# Side-chain requirements at a nanobody interface with a Rieske domain protein

The surface covered by the nanobody consisted mostly of loops on the target, a bacterial Rieske domain-containing protein. One loop presented acidic side chains, a tryptophan, a proline and several exposed backbone groups. Beside it lay a more hydrophobic patch of prolines and aromatic residues.

Target sequence: MPHAKPDELPSGGGGRWPAAGDNFRSVQWGDMEVGYTTTGPLDCTQLYQFGGLPGGVCPCPHYGYIFEGSIRATYPNTDWPDETATAGEVYFFPAGHILIYRERTKALELNPAFALQQCMDAMQRAGQKAERAQRERELQA

Starting nanobody (VHH) sequence: QLQLVESGGGLVQAGGSMRLSCAASRNIRDYAMGWHRQAPGKQRELVAKIHGTRTQYADSVKGRFTISRDNTKNTVYLQMNSLKVEDTAVYYCAASEPYTVIRYWGQGTQVTVSS

The two are predicted to dock like this:
């Protein structure tokens, strides 16, 4: 049965999400995407909105373990208070969150593959829209 | 299914204090609870949230309002101190189900702050 070191996992989900590159190394084993993330500092608020996620929040539940750094989760459409998970902790961030990385953070993250694909496709669309908008501004200058 | 009933509202002078209560029809230990308010002609806004011992407040009420709960009574409280005229609103209790975006609302209680 498969096993691997986190830093040996395929870059950008093995080419499915090339813009993520080494910041999201992952492979799909069964129904789960097994990921190793290196993220931040980054506030995902505007990325989620620009990427067209419904309600500006991530619909993918995240299950993980933090090797270094911290992850803050906010839940703007619920009464759940903001929370922060730090190095050495396991976490569960249900659907409906916005993630904020106040420092460089390394985590193992296990996600339902179908739900993650939907989120990552939205992030790819946001990146393509930003790239097109930048090219149009350059042609007008 | 989850029913929330607010009480404790009324008329109070500016600078005064008031405590709101929200009684739940069942065990709320695992729910996130909140208070929201809606002033005439404005959108409903968050006032305070609580889950376990964690709390969060809107900037406009920090230091003046305190959310708390008593799980043995299935009740959530909002202690409001140093009340201002701009705190005048209908105050709603809310409950969010564990691990979902599903939310339940109470009917609201009027708070009127006179100068």
């Amino acid at each position: 049965m498969p096993h691997a070191k986190p830093d040996e996992l395929p870059s950008g989900g093995g080419g499915r999400w090339p813009a993520a590159g080494d910041n999201f190394r992952s492979v799909q084993w069964g129904d789960m995407e097994v990921g190793y993330t290196t993220t931040g500092p980054l506030d995902c608020t505007q990325l989620y909105q620009f990427g067209g996620l419904p309600g500006g929040v991530c619909p993918c539940p995240h299950y993980g373990y933090i090797f270094e750094g911290s992850i803050r989760a906010t839940y703007p459409n619920t009464d759940w208070p903001d929370e922060t998970a730090t190095a050495g902790e396991v976490y569960f961030f249900p659907a409906g969150h916005i993630l904020i990385y106040r420092e460089r953070t390394k985590a193992l993250e296990l996600n339902p593959a179908f739900a993650l694909q939907q989120c990552m496709d939205a992030m790819q669309r946001a990146g393509q829209k930003a790239e097109r908008a930048q090219r149009e501004r350059e042609l007008q200058a | 299914q989850l029913q929330l009933v607010e009480s404790g509202g009324g008329l109070v002078q500016a600078g005064g204090s008031m405590r709101l209560s929200c009684a739940a029809s069942r065990n709320i230990r695992d729910y996130a609870m909140g208070w929201h308010r809606q002033a005439p002609g404005k959108q409903r806004e968050l006032v305070a949230k609580i889950h376990g011992t964690r709390t969060q407040y809107a900037d406009s009420v920090k230091g003046r309002f305190t959310i708390s709960r008593d799980n043995t009574k299935n009740t959530v409280y909002l202690q409001m101190n140093s009340l201002k005229v701009e705190d005048t609103a209908v105050y709603y209790c809310a409950a969010s189900e564990p691990y979902t975006v599903i939310r339940y609302w109470g009917q609201g209680t009027q708070v009127t702050v006179s100068s």

Residues are numbered sequentially along each chain, without an antibody numbering scheme. In the starting complex, binder residues H36, K49, S96 and R103 converged on target D79, while CDR2 lay along target W80 to E83. Each trial edited the best design so far, called the parent. All structures and effects described here were predicted by computation, and none was tested experimentally.

## CDR3 and CDR2 along the acidic loop

The predicted effect of the first edit, T100→I, was a reduction in binding relative to the starting design. In CDR3, T100 had only grazed target T78, and with isoleucine the nanobody could not be placed reliably. So marginal a contact did not explain the loss.

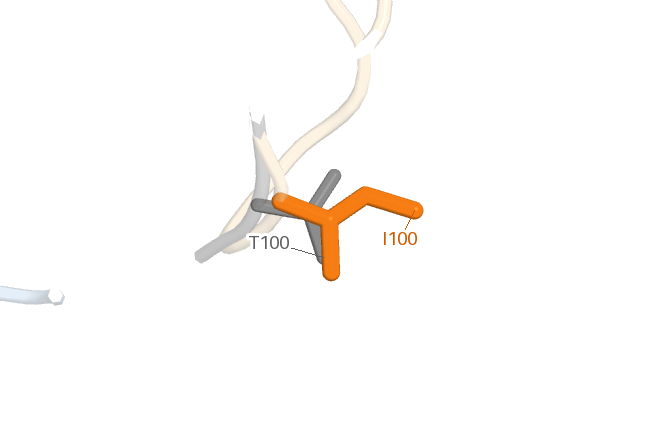
T100→I, with no target residue near enough to draw; close-ups show old side chains in gray, new ones in orange and target residues in blue. Throughout, dashed lines are the polar contacts of just the one model drawn; the discussion ignores those that don't recur across predictions.

For the CDR2 pair H51→I and Q56→K, the computation gave much weaker binding. H51 had rested against target W80 and P81, and Q56 had contacted target P81 and D82, hydrogen-bonding to the D82 backbone. No dependable complex emerged. Losing either the flat ring or the amide could have been responsible.

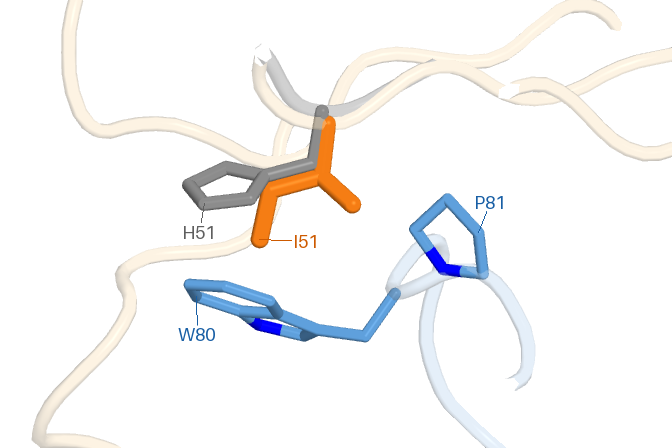
H51→I beside target W80 and P81, with the variant overlaid on the parent's pose.

The single edit R103→H appeared to leave predicted affinity far lower. This CDR3 arginine had formed a salt bridge with target D79 and hydrogen bonds to the backbone of target N77 and T78. Histidine is shorter and mostly uncharged, so it probably could not span these partners, and the variant's position was uncertain.

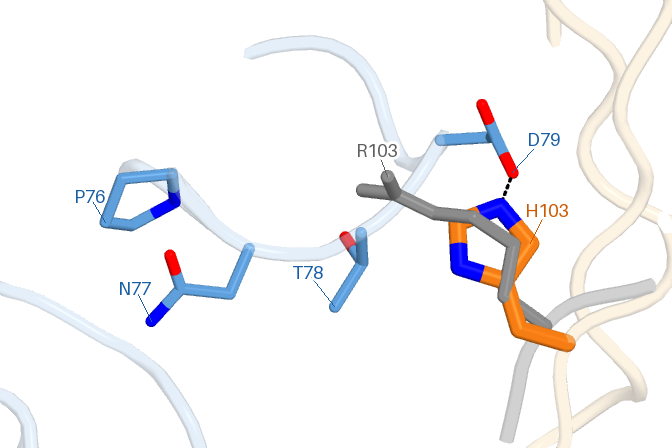
R103→H with target P76, N77, T78 and D79.

The model suggested that A32→V, S96→V and V101→M together left affinity much lower than before. A32 in CDR1 had lain against target D79 and W80, while in CDR3, S96 had hydrogen-bonded to D79 and V101 had touched target T78. All three side chains grew, and one lost its hydroxyl. Crowding or lost hydrogen bonding was plausible, although no reliable structure was available to distinguish them.

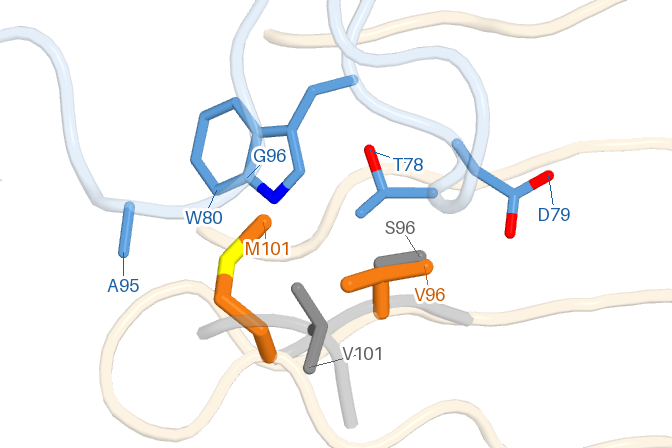
V101→M and S96→V overlaid on the parent's pose, near target T78, D79, W80 and A95.

## Around the target's tryptophan and proline

Carrying A32→G and H51→F, the nanobody was predicted to be a stronger binder than the parent. Glycine largely withdrew position 32 from target D79 and W80, phenylalanine kept the contacts with target W80 and P81, and binder K49 gained packing against W80. A nonpolar ring may have suited the tryptophan and proline better than histidine, and removing a methyl group may have let the loop settle. Neither edit was tested alone, and both were carried forward.

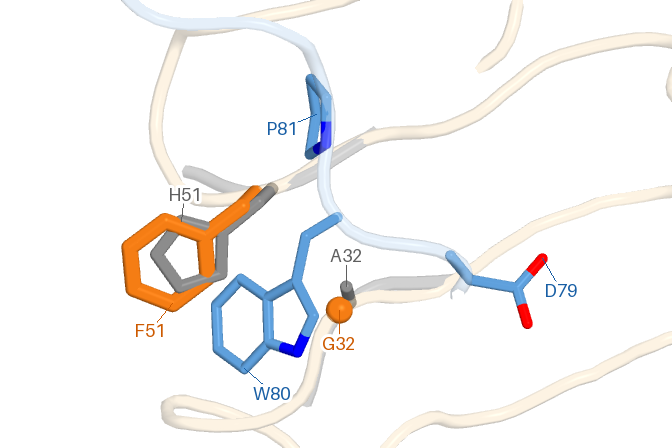
H51→F and A32→G with target D79, W80 and P81.

Judged against this new parent, the computed effect of K49→V, A94→R and Y99→I was a large reduction in binding. K49 in CDR2 had hydrogen-bonded to the backbone of target Y75, T78 and W80, which a valine side chain cannot do. In CDR3, the small A94 had sat at the edge of target D79, and Y99 had leaned on target F92. The variant had no well-defined placement. Loss of the lysine was a likely cause, though the bulky arginine may also have interfered.

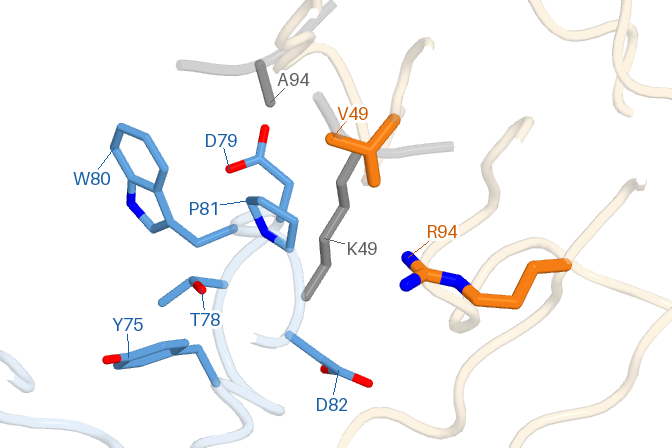
K49→V and A94→R with target Y75 and T78 to D82.

Much weaker binding was computed for K49→E, I50→P and R54→I, all in CDR2. Glutamate put a negative charge where lysine had donated hydrogen bonds beside target D79. Isoleucine could not reproduce the salt bridge from R54 to target E83 or its hydrogen bond to the D82 backbone. I50 had made little contact, but proline could have distorted its strand. Any of these might explain why no convincing complex was found.

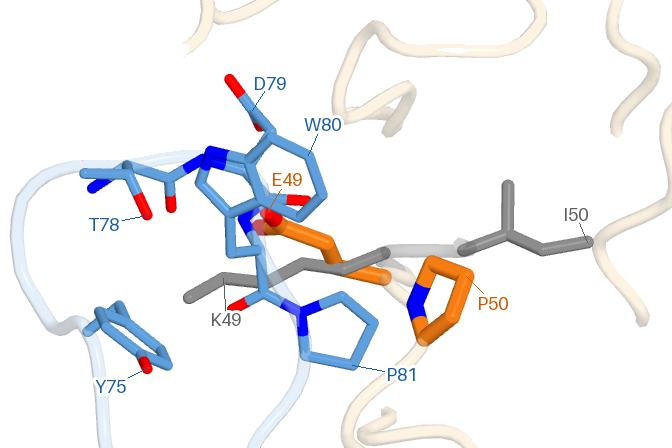
K49→E and I50→P overlaid on the parent's pose, with target Y75 and T78 to P81.

Introducing F51→Y, R54→Y and Q56→Y seemed to leave modelled affinity far lower. All three parent residues had packed against target P81, and R54 and Q56 had also bonded to the target backbone at D82. The variant could not be positioned with confidence. Three tyrosines may have been too bulky around one proline, and none supplied a positive charge for target E83.

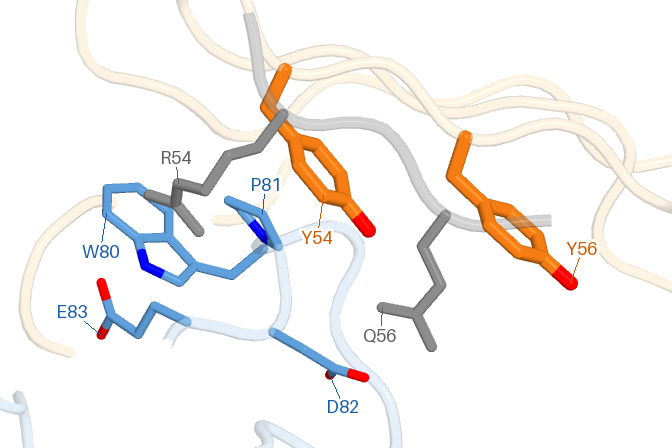
R54→Y and Q56→Y with target W80, P81, D82 and E83.

According to the model, G34→N, Q56→S and S96→V left affinity much lower than before, with no trustworthy binding geometry. G34 in CDR1 had just reached target D79, so asparagine may have lacked room. Serine at 56 was probably too short to bond to the target's D82 backbone, and valine again removed the hydroxyl of S96 beside D79. The contributions could not be separated.

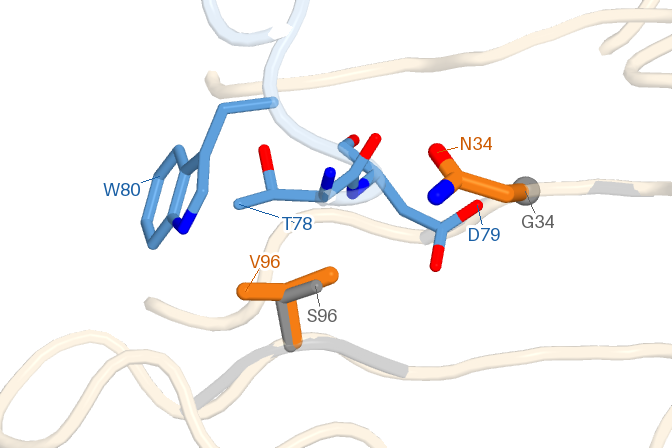
S96→V and G34→N overlaid on the parent's pose, with target T78, D79 and W80.

## CDR1, the CDR3 tip and the neighbouring patch

With Y31→D, T100→S and V101→I, the nanobody was expected to bind more strongly than the parent. V101 had by now only brushed target A95, whereas the larger isoleucine packed against target P59 and A95, a reasonable match for these nonpolar residues. D31, like the tyrosine before it, scarcely met target W80, and S100 came just within reach of A95.

Contacts also shifted elsewhere. Binder M33 gained a backbone-to-backbone hydrogen bond with target D79, and binder P98 settled against target W80 and F92, while Y99 lost its packing on F92. The gain may therefore have involved a wider adjustment of the loops. All three edits entered the parent.

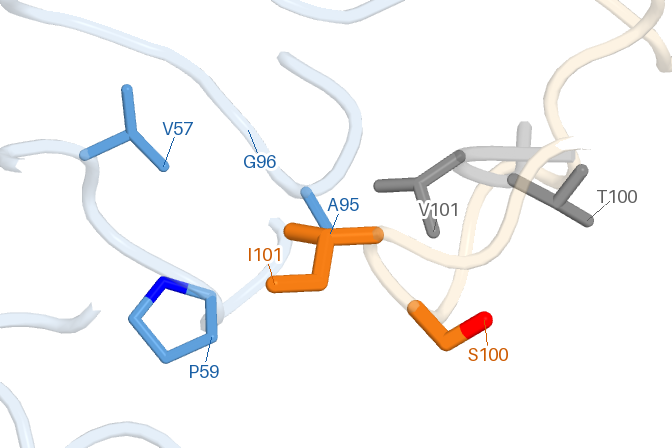
V101→I and T100→S with target V57, P59, A95 and G96.

The predicted effect of K49→W with Y99→L was a steep reduction in binding. Y99 now only skimmed the patch around target P61 and F92, whereas K49 still made its hydrogen bonds to the target backbone. No reliable complex was obtained. The likelier cause was that a rigid, uncharged indole could not replace lysine within the loop.

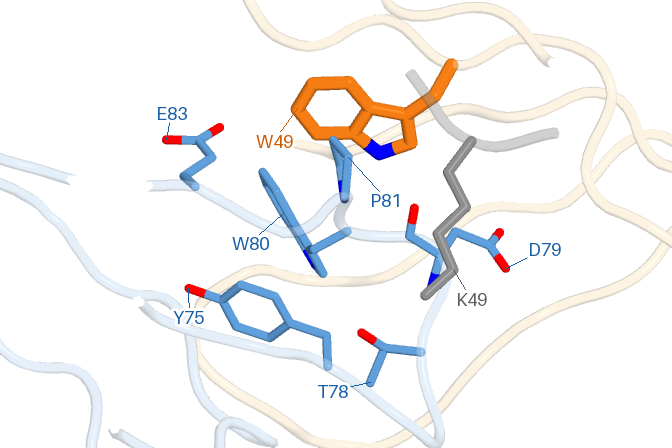
K49→W with target Y75, T78 to P81, and E83.

Essentially unaltered binding was computed for D30→G, T55→I and Y99→I. Binder positions 30 and 55 stayed at the fringes of target W80 and P81, respectively. I99 gained packing against target P61, and binder S96 gained a hydrogen bond to target D79. These contacts either added little or were offset, and the edits were not retained.

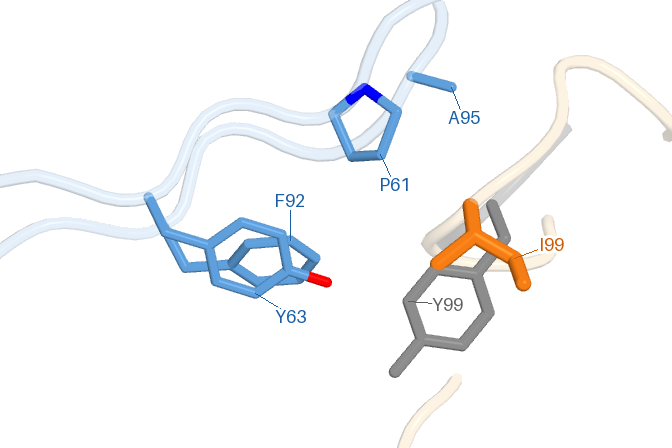
Y99→I with target P61, Y63, F92 and A95.

The reversion D31→Y appeared to leave predicted affinity lower. Neither side chain made more than glancing contact with target W80, but the M33 backbone bond to target D79 disappeared, as did the packing of P98 against target W80 and F92. Instead, binder E97 made a backbone hydrogen bond to W80, and Y99 lay against target F92 and P94. This trial isolated a benefit of D31, which probably acted indirectly through the seating of the loops. The aspartate was kept.

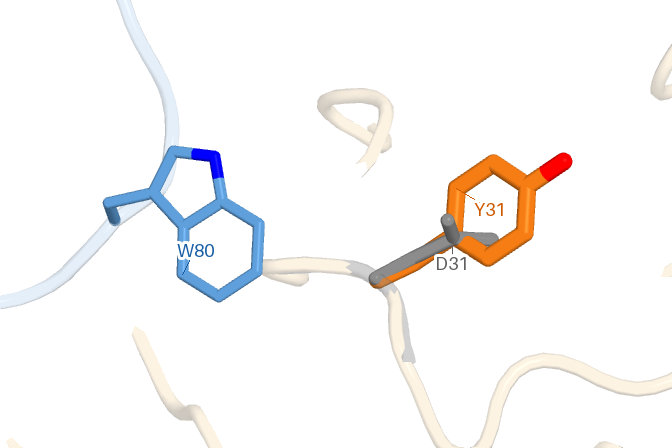
D31→Y beside target W80, with the parent overlaid on the variant's pose.

## The pocket for target D79 and its surroundings

The model indicated that D31→E, G34→I and Q56→L left affinity far below that of the parent. Glutamate preserved the charge at 31, but isoleucine added nonpolar bulk near target D79, and leucine lacked the amide with which Q56 could bond to the target's D82 backbone. The latter two edits were the more obvious suspects, although the variant's placement was too uncertain to confirm this.

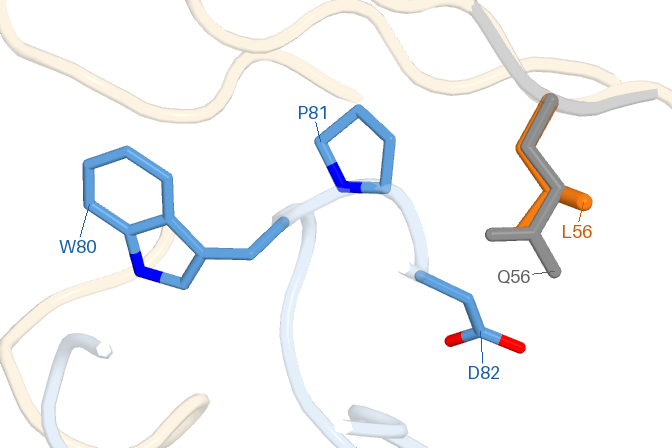
Q56→L overlaid on the parent's pose, with target W80, P81 and D82.

Carrying S96→L alone, the nanobody was predicted to be a far weaker binder, with no settled position on the target. Serine had fitted against target D79 and W80 and hydrogen-bonded to the D79 backbone. Consistent with both earlier variants containing valine here, the site seemed to require a small polar side chain.

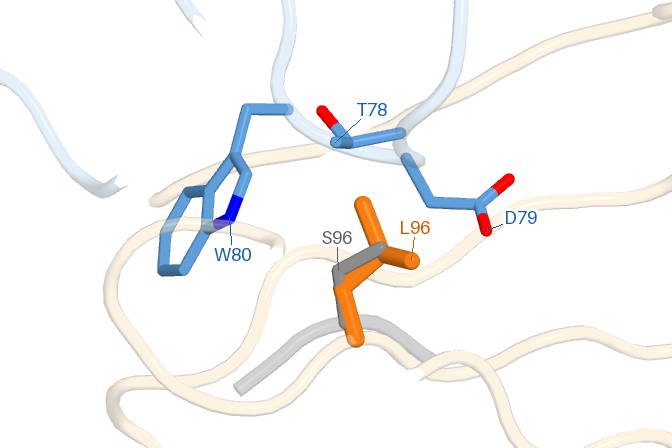
S96→L overlaid on the parent's pose, with target T78, D79 and W80.

The computed effect of Y99→L alone was an improvement in binding over the parent. Tyrosine had loosely bordered target P59, P61, Y63, F92 and A95, whereas leucine packed against P61. Binder S96 also gained contact with target T78, and R103 with target D79. A compact aliphatic residue may have let CDR3 sit closer. However, isoleucine had also reached P61 without a net gain, so its different shape or its accompanying edits presumably mattered. Y99→L was retained, and its result pointed to K49→W as the cause of the loss when the two were paired.

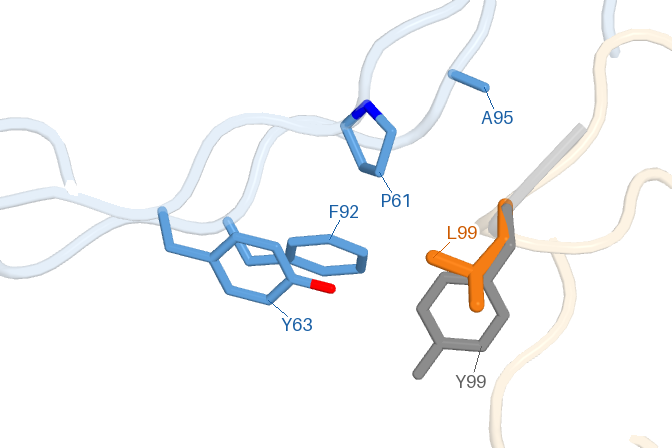
Y99→L with target P61, Y63, F92 and A95.

## The interface as a whole

The best design combined A32→G, H51→F, Y31→D, T100→S, V101→I and Y99→L. Its predicted binding was far better than that of the starting nanobody, and its interface was modelled with confidence.

Final sequence: QLQLVESGGGLVQAGGSMRLSCAASRNIRDDGMGWHRQAPGKQRELVAKIFGTRTQYADSVKGRFTISRDNTKNTVYLQMNSLKVEDTAVYYCAASEPLSIIRYWGQGTQVTVSS

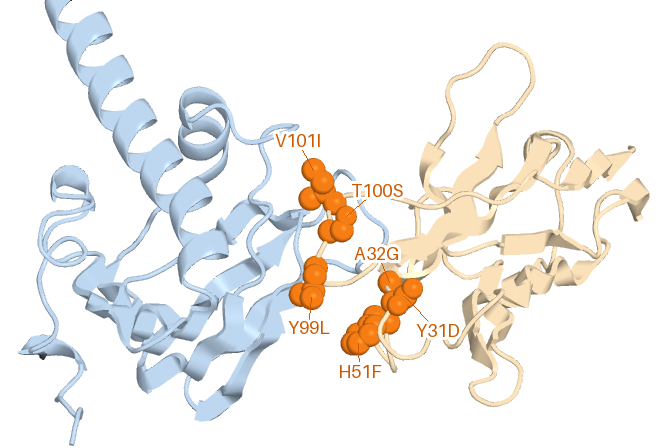
The final complex, with the target in pale blue, the binder in pale orange and side chains that differ from the start as orange spheres.

The predictions favored a binder that surrounded target D79 and the adjacent backbone with polar groups. These came from long, positively charged side chains at K49 and R103, a small hydroxyl-bearing one at S96, framework H36 and the backbone of M33. Further along the loop, the preferred designs placed a nonpolar ring at 51 against target W80 and P81, together with glycine at 32. They kept R54 for target E83 and Q56 for the D82 backbone, although these four positions were only edited in combinations.

At the periphery, the predictions favored aspartate over tyrosine at 31, and a nonpolar CDR3 tip of P98, L99 and I101 against target F92, P61, P59, P54 and A95. They argued against replacing K49 or R103 and against larger hydrophobic residues at 96. Less directly, they also disfavored adding bulk at 34 or giving up the polar contacts of R54 and Q56.